# Side-chain choices in a minibinder for GrdX

The target is the GrdX protein from Desulfovibrio: MAGRAILITNNPSFPSRVPAGVDVLLLDGGARDALTMARDRVHQGWRLANHPLYGNFRPHQQPYRSLLLLPPSPSGTVDSDSLHFLEEALQLYQSPAAKVRQSLPGDLPEAMRRDCALLDCELLKATLESLH

The starting minibinder is: QSLAAFVAEKGELSLDVVVEYSVENFKEANKELGGKLSVDDFEERGRARLRASPELRAALAAGDVDAASDVADNVSFLITAELLRERQ

The two are predicted to dock like this:
Amino acid sequence: MAGRAILITNNPSFPSRVPAGVDVLLLDGGARDALTMARDRVHQGWRLANHPLYGNFRPHQQPYRSLLLLPPSPSGTVDSDSLHFLEEALQLYQSPAAKVRQSLPGDLPEAMRRDCALLDCELLKATLESLH
Amino acid sequence: QSLAAFVAEKGELSLDVVVEYSVENFKEANKELGGKLSVDDFEERGRARLRASPELRAALAAGDVDAASDVADNVSFLITAELLRERQ
């Protein structure tokens, strides 16, 4: 079978929370960095397994983004749906409107950062469990 | 749905409209979380915090829908995280 899935995330809670068959690429940056890296992987033939705007939260509310990518199909073609979703998400994160400026994990008090990380893990839970 | 849409439908910007907006958005987030969280508990906590918020009070007095939305969305986010943590 094809290679392993990868979770691209800036949420440090994930390395201990993923099932077998999922590699974690943990970033130091913000949510926009995770989205950008996921888009680069989609251009390499990887495919999204979750919607990048999951949870319906704004960039200034939730500092974490976690993108689950499945390895390329045998054809290796770029998945147009994955690319469309990521470009839509990046457009939101690049908006000049003051109300969509992203929060970084370091901008939050410790307790709030932990709550954001937990919420992000819970939002990804069903998707990760669907990988059998 | 945005708070502006709720305000347009209800004809006012008030604590009750902001709470209703928050509860409806929470119902959608709760579906993504598996439907496990109490909507009534969310509403009770949300109303109490929003009623006590000086930032919301100022936004309501100014008719500032964007400011009200920012307060409501932040309160909603924090309560959702609290409810999740309590179920761990």

Every structure and every effect on binding described here is predicted by computation, not measured.

## The binder's helix 5 and the target loop

The first design changes binder tyrosine 21 to aspartate and phenylalanine 77 to serine. Tyr21, in helix 2, has no lasting contact with the target, while Phe77, in helix 5, rests against target Phe57, Gln62, Cys116 and Leu119. The design ranks far worse than the start, which remains the incumbent, the best design so far. No reliable bound arrangement emerges. Losing the large ring is a plausible cause, though the change at 21 could also disturb the binder's fold.

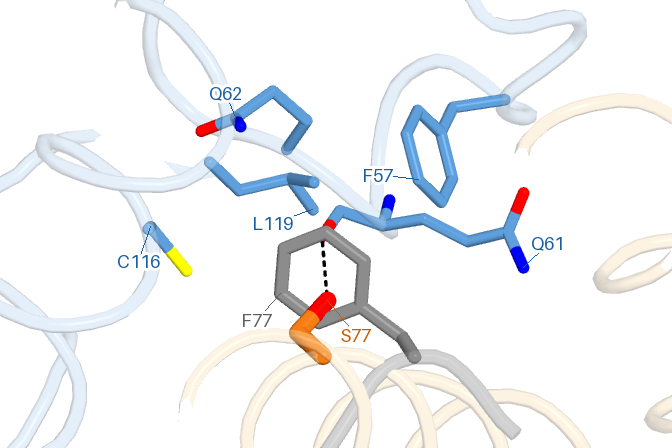
Phenylalanine 77 to serine, with the old side chain in gray, the new one in orange, and target Phe57, Gln61, Gln62, Cys116 and Leu119 in blue. In every panel, a dashed line is a polar contact in that particular model; some don't hold up in repeat predictions, and the text doesn't count them.

The next design changes asparagine 74 to aspartate and arginine 87 to serine, both in helix 5. Asn74 only grazes target Gln61, and Arg87 has no regular partner on the target. The pair is predicted to boost binding greatly, and this design becomes the incumbent. Asp74 hydrogen-bonds to target His60 and Gln61, while Ser87 stays out of contact. Elsewhere, binder Lys36 gains a salt bridge to target Glu122, and binder Asp73 and Leu84 settle against target Arg58 and Leu118 respectively, though Ala81 eases off target Asp115. The carboxylate, a strong hydrogen-bond acceptor, is the likelier contributor, but neither mutation is tested alone.

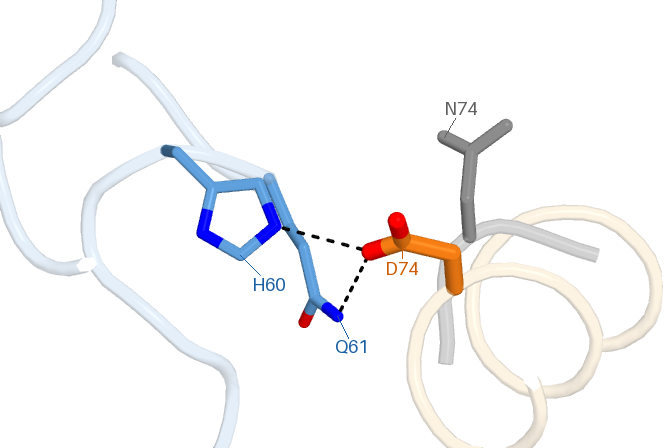
Asparagine 74 to aspartate, beside target His60 and Gln61.

## The hydrophobic patch and its polar rim

Leucine 33 to proline is paired with lysine 36 to arginine. Leu33, in helix 2, lies against target Leu119, Glu122 and Leu123, and Lys36, in the following loop, pairs with target Glu122. By the model, this design is far less likely to bind than the incumbent, and it cannot be placed on the target with confidence. Proline lacks the backbone hydrogen that a helix needs, so it may distort helix 2 as well as remove leucine's packing.

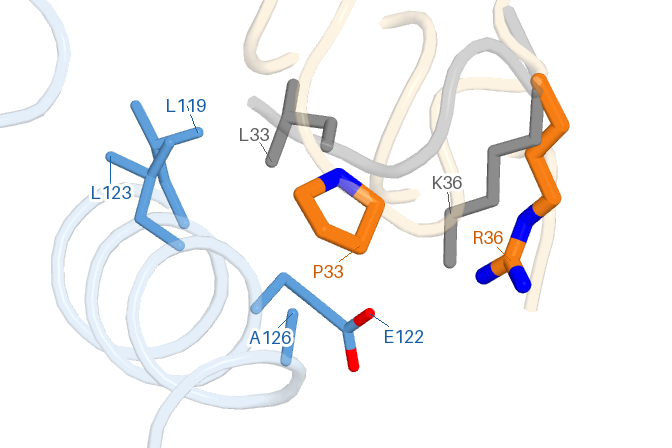
Leucine 33 to proline and lysine 36 to arginine, laid onto the earlier design's pose near target Leu119, Glu122, Leu123 and Ala126.

A single mutation takes phenylalanine 77 to histidine. In the incumbent, the phenyl ring touches target Phe57, Gln61, Gln62, Cys116 and Leu119. The change is predicted to impair binding. Of those target residues, His77 keeps only Phe57 and Gln61, which suggests that the smaller, more polar ring cannot span the gap from the target's loop to its helix.

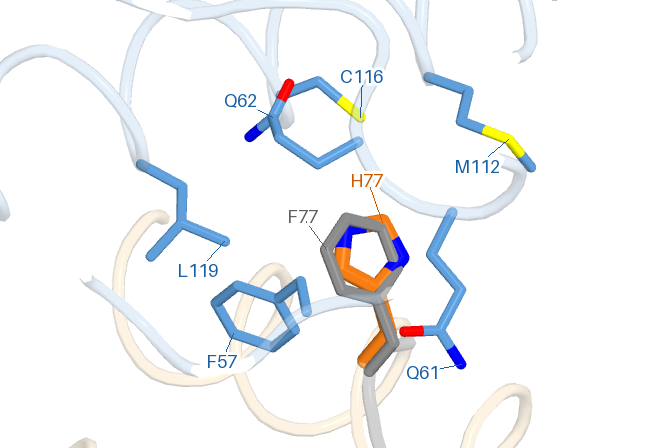
Phenylalanine 77 to histidine, among target Phe57, Gln61, Gln62, Met112, Cys116 and Leu119.

Aspartate 70 to glutamine comes with alanine 81 to histidine. Asp70 forms salt bridges with target Arg58 and Lys99, and Ala81 just reaches target Asp115. The design ranks about level with the incumbent, which stays. Gln70 gives up the salt bridges, while His81 presses against target Asp115 and Leu119. Binder helix 2 gains contacts with the target loop, but binder Asp74 and Phe77 lose some of theirs. Gains and losses may simply cancel.

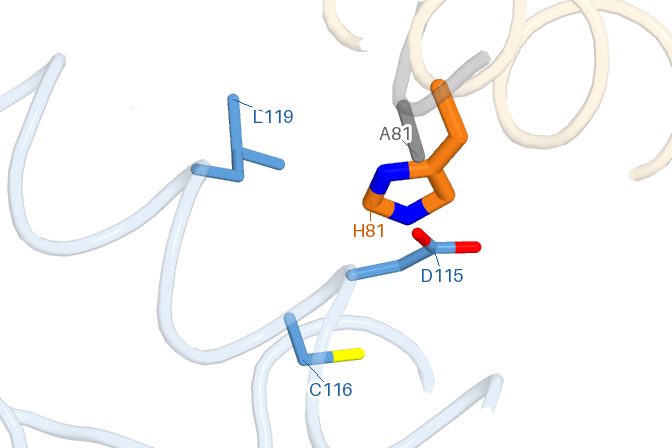
Alanine 81 to histidine, facing target Asp115, Cys116 and Leu119.

Another design changes aspartate 73 to asparagine and phenylalanine 77 to threonine. Asp73 lies against target Arg58 in a salt bridge and makes a backbone hydrogen bond to target Gln61; Phe77 sits between target Phe57 and Leu119. Predicted binding is sharply diminished, and no dependable complex is found. Removing a charge and an aromatic ring together probably takes away too much, although their shares cannot be separated.

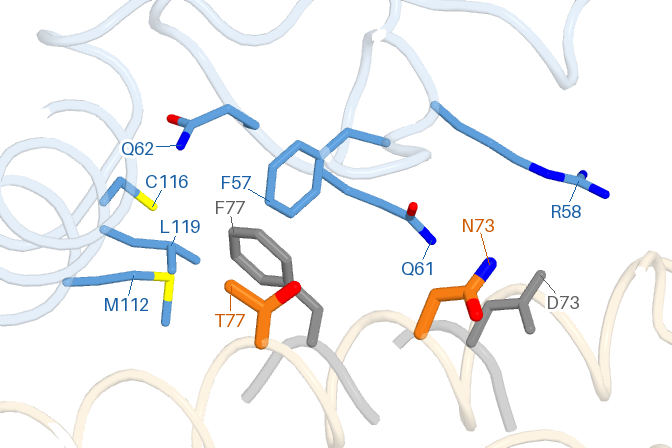
Phenylalanine 77 to threonine and aspartate 73 to asparagine, with target residues including Phe57, Arg58, Gln61 and Leu119.

Leucine 33 to lysine is combined with leucine 84 to phenylalanine. Both leucines touch target Leu119 and Glu122, with Leu33 also reaching target Leu123 and Leu84 target Leu118. The design ranks far worse, and its position on the target is uncertain. A charge beside the target's leucines could be costly, as could a bulky ring, but there are no trustworthy contacts to decide between them.

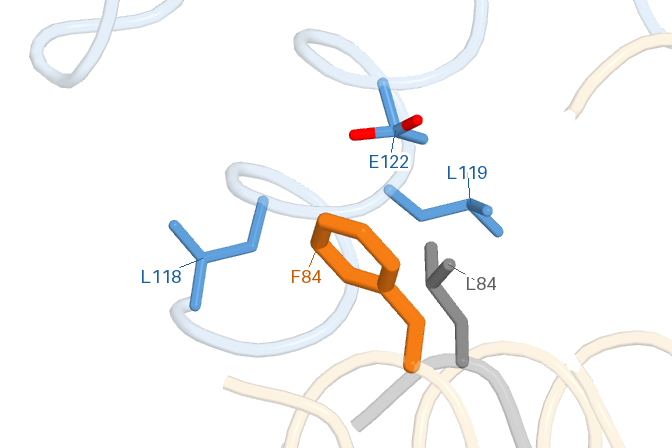
Leucine 84 to phenylalanine, next to target Leu118, Leu119 and Glu122.

Next come glutamate 32 to aspartate and aspartate 70 to leucine. Glu32 hydrogen-bonds to the backbone of target Gly55, and Asp70 pairs with target Arg58 and Lys99. The model makes this design much less likely to bind. Asp32 merely brushes target Gly55 and Leu123, Leu70 rests on target His60, and binder Ser69 loses its hydrogen bond to target Arg58. Aspartate seems too short to reach the backbone, and leucine cannot pair with a charge. Since the Gln70 design loses the same salt bridges without a net penalty, their loss may not be the whole explanation.

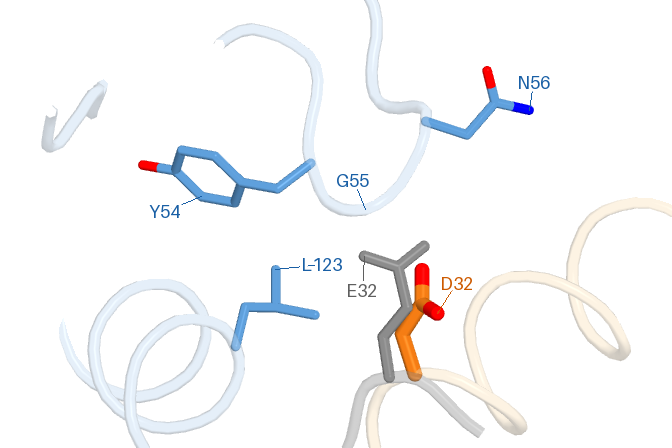
Glutamate 32 to aspartate, near target Tyr54, Gly55, Asn56 and Leu123.

## Along the target helix

Alanine 81 to leucine replaces a methyl group that has only a glancing contact with target Asp115. The mutation is predicted to improve binding and is carried forward in a new incumbent. Leu81 reaches target Met112, Asp115, Cys116 and Leu119. As the sole mutation, it earns the credit, probably because it fills space along a largely nonpolar face of the helix.

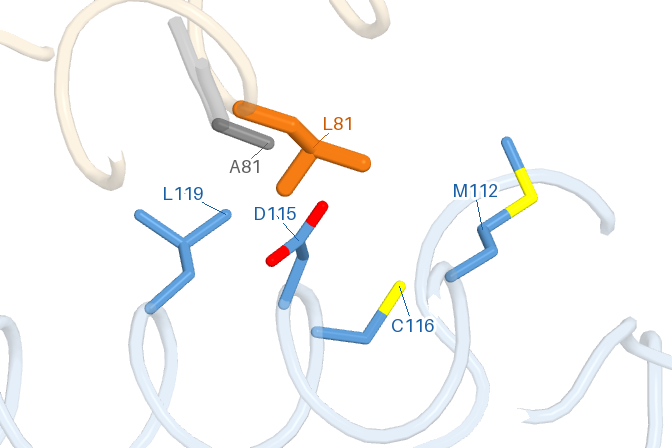
Alanine 81 to leucine, with target Met112, Asp115, Cys116 and Leu119.

On that background, alanine 29 to valine joins threonine 80 to isoleucine. Ala29 lightly touches target Gly55, as Thr80 does target Leu119. The design ranks better and takes over as the incumbent. Val29 now meets target Phe57 and Ile80 nestles against target Leu119, although binder Leu78 draws back from target Met112. Both mutations add nonpolar surface opposite nonpolar partners, so either or both may be responsible.

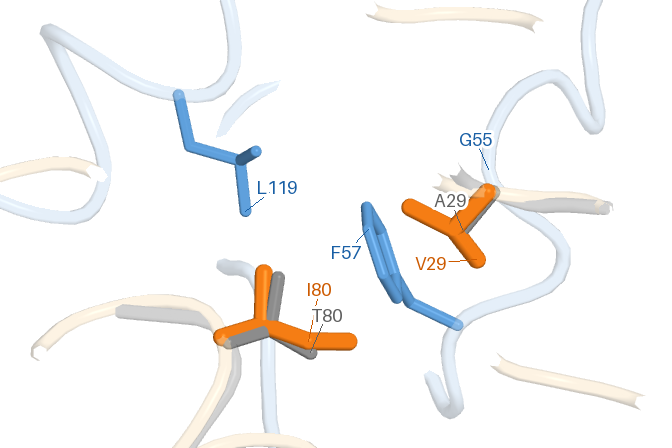
Alanine 29 to valine and threonine 80 to isoleucine, with target Gly55, Phe57 and Leu119.

Leucine 78 to isoleucine alters a residue that now only skims target Met112. Predicted binding is essentially unchanged, and the incumbent stays. Ile78 makes the same marginal contact, so branching here seems to matter little.

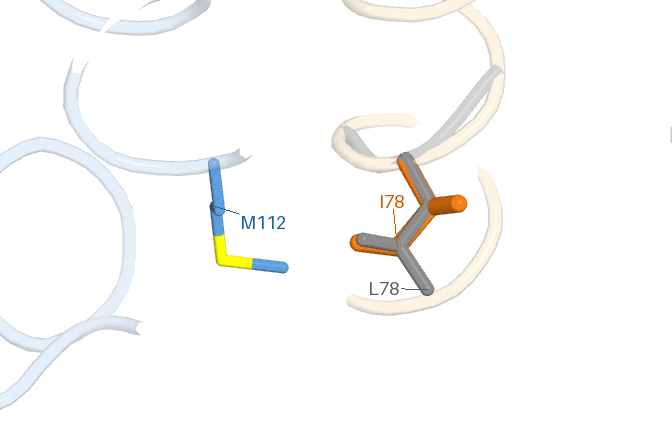
Leucine 78 to isoleucine, beside target Met112.

## The aromatic site and positions beyond it

Phenylalanine 77 to tyrosine comes with arginine 85 to lysine. Phe77 spans the target's loop and helix, and Arg85 lies along target Asp115 in a salt bridge. The design is about as likely to bind as the incumbent, by the model, and is not kept. Tyr77 retains all the ring's contacts and adds a hydrogen bond to the backbone of target Gln61, while Lys85 keeps the salt bridge with less packing. Both appear to preserve the chemistry that matters.

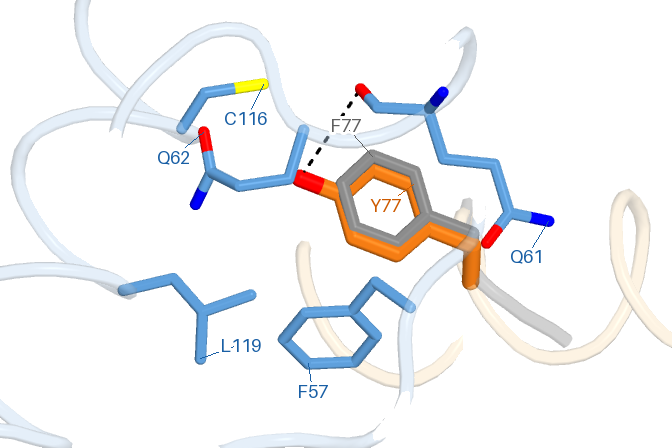
Phenylalanine 77 to tyrosine, among target Phe57, Gln61, Gln62, Cys116 and Leu119.

Alanine 58 to glutamate, in binder helix 4, accompanies valine 65 to proline, in helix 5. Neither original residue holds a contact with the target. The ranking hardly moves, and the incumbent remains. The new residues also stay off the interface, and proline may be tolerated because it falls early in its helix.

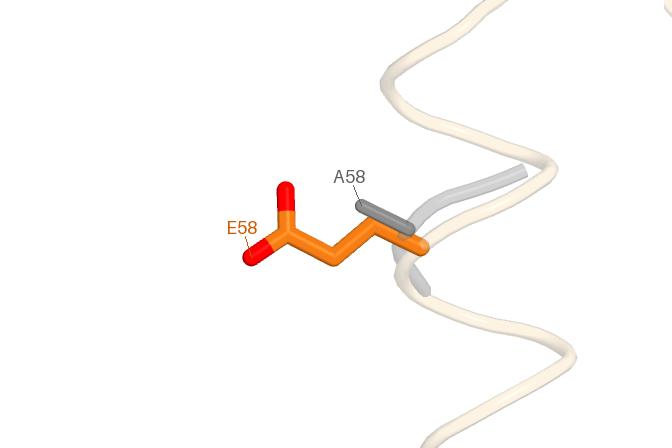
Alanine 58 to glutamate in the binder, with no target residue near enough to draw.

Phenylalanine 77 to histidine returns, now with leucine 84 to tyrosine. Phe77 reaches from target Phe57 to Leu119, and Leu84 touches target Leu118, Leu119 and Glu122. The combination is predicted to impair binding severely. His77 contacts only target Phe57 and Gln61, hydrogen-bonding to the latter's backbone, while Tyr84 keeps leucine's partners. Binder Val29 loses target Phe57, and binder Ile80 and Leu81 both lose target Leu119, suggesting that the pair loosens the surrounding hydrophobic packing.

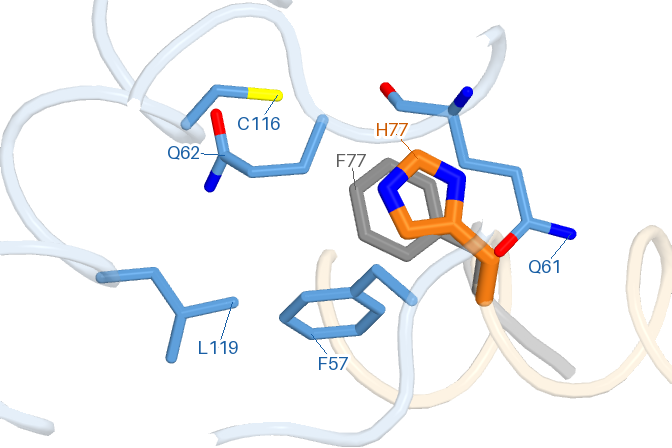
Phenylalanine 77 to histidine, with target Phe57, Gln61, Gln62, Cys116 and Leu119.

Another design couples phenylalanine 77 to histidine with leucine 78 to glutamine, replacing the same ring and a neighbor that scarcely reaches target Met112. It ranks about the same as the incumbent, which is retained. His77 touches target Phe57 and Gln61 and hydrogen-bonds to target Gln62 and the Gln61 backbone; Gln78 has no stable partner. Binder Asp70 gains a salt bridge to target Arg101, and Ile80 gains contact with target Phe57. These additions may offset the smaller ring, so the cost of histidine appears to depend on its surroundings.

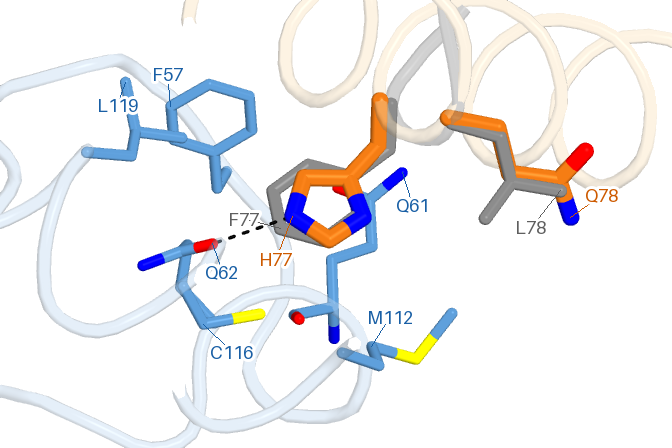
Phenylalanine 77 to histidine and leucine 78 to glutamine, with target residues including Phe57, Gln61, Gln62 and Met112.

## Around target Glu122 and Arg58

Lysine 36 to tyrosine changes the loop residue that forms a salt bridge with target Glu122. Little change in binding is predicted, and the incumbent stands. Tyr36 hydrogen-bonds to the same glutamate, so a neutral donor seems able to substitute for the charge.

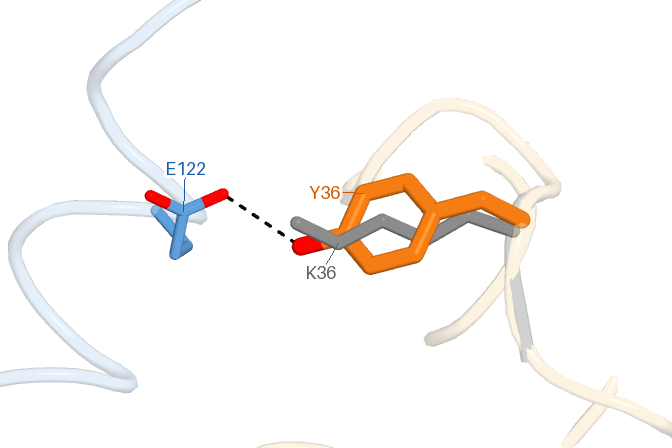
Lysine 36 to tyrosine, beside target Glu122.

Aspartate 73 to glycine is paired with leucine 84 to tyrosine. Asp73 engages target Arg58 and Gln61, and Leu84 rests on target Leu118, Leu119 and Glu122. The design ranks worse. Gly73 keeps the backbone hydrogen bond to target Gln61 but loses target Arg58. Tyr84 keeps leucine's contacts and hydrogen-bonds to the backbone of target Leu118, yet binder Phe77 and Gln88 lose target Leu119 and Leu118 respectively. The missing salt bridge, glycine's flexibility and tyrosine's bulk could each contribute.

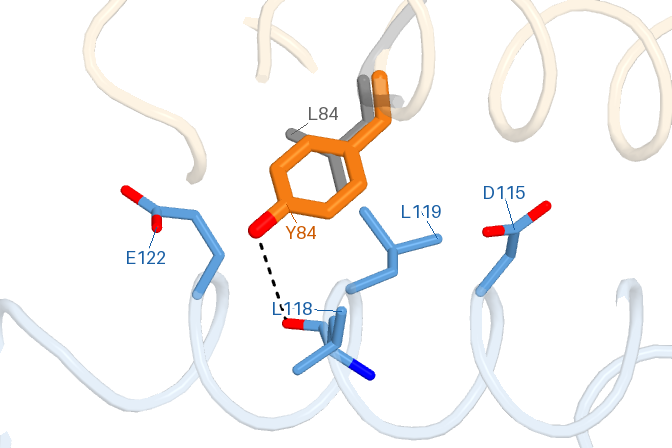
Leucine 84 to tyrosine, near target Asp115, Leu118, Leu119 and Glu122.

Aspartate 70 to glutamate lengthens the partner of target Arg58 and Lys99, while leucine 84 to valine shortens the partner of target Leu118, Leu119 and Glu122. By the model, binding is about equally likely, and the incumbent stays. Glu70 lies against target Arg58 without either salt bridge, and Val84 keeps the target leucines. Binder Leu81 gains target Met112, while Val29 loses target Phe57 and Ser69 its backbone hydrogen bond to target Arg58. The interface apparently absorbs these modest changes in size.

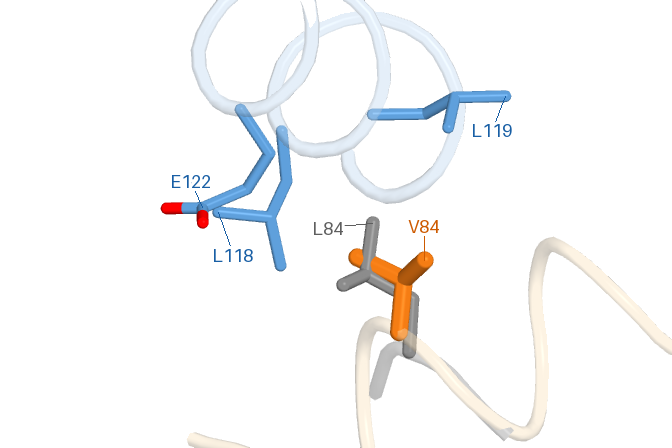
Leucine 84 to valine, facing target Leu118, Leu119 and Glu122.

Lysine 36 to arginine, now alone, again replaces the salt-bridge partner of target Glu122. The design ranks level with the incumbent and is not adopted. Arg36 keeps the bridge but comes close to the like charge of target Lys125. This neutral result points to Pro33 as the likely problem in the earlier pairing, although the background has since changed.

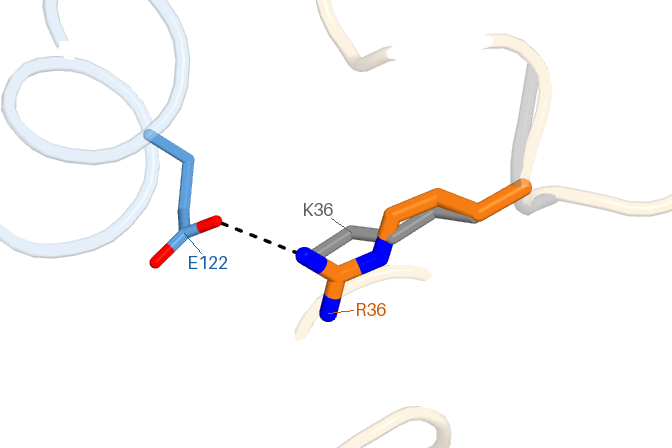
Lysine 36 to arginine, beside target Glu122.

## The whole interface

The best design overall carries alanine 29 to valine, asparagine 74 to aspartate, threonine 80 to isoleucine, alanine 81 to leucine and arginine 87 to serine. It ranks far better than the start, and its interface is predicted with confidence.

Its sequence is: QSLAAFVAEKGELSLDVVVEYSVENFKEVNKELGGKLSVDDFEERGRARLRASPELRAALAAGDVDAASDVADDVSFLIILELLRESQ

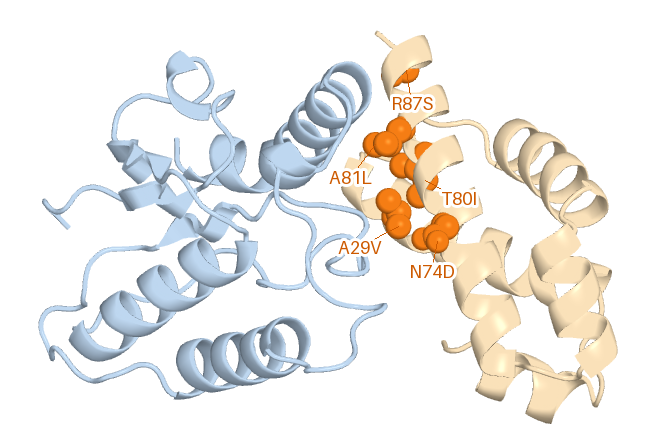
The final complex, with the target in pale blue, the binder in pale orange, and side chains that differ from the start as orange spheres.

The predictions favor a binder that covers target Phe57 and the helix face around target Leu119 with nonpolar side chains. Binder position 77 is best served by phenylalanine or tyrosine, supported by Val29, Leu33, Ile80 and Leu81, with leucine or valine at 84.

Around this core, they favor polar groups matched to the target: binder Asp73 for target Arg58, Asp74 for target His60 and Gln61, and the reach of Glu32 for the backbone of target Gly55. A positive residue at binder position 85 suits target Asp115, and a positive residue or hydrogen-bond donor at 36 suits target Glu122. Binder positions 70 and 78 allow some latitude.

The predictions argue against small polar residues at 77, where histidine is also unreliable. They likewise disfavor designs with proline or lysine at 33, an aromatic ring at 84, no charge at 73, or a shortened acid at 32 together with leucine at 70. Most of these cautions rest on paired mutations, so they apply most firmly to the combinations tried.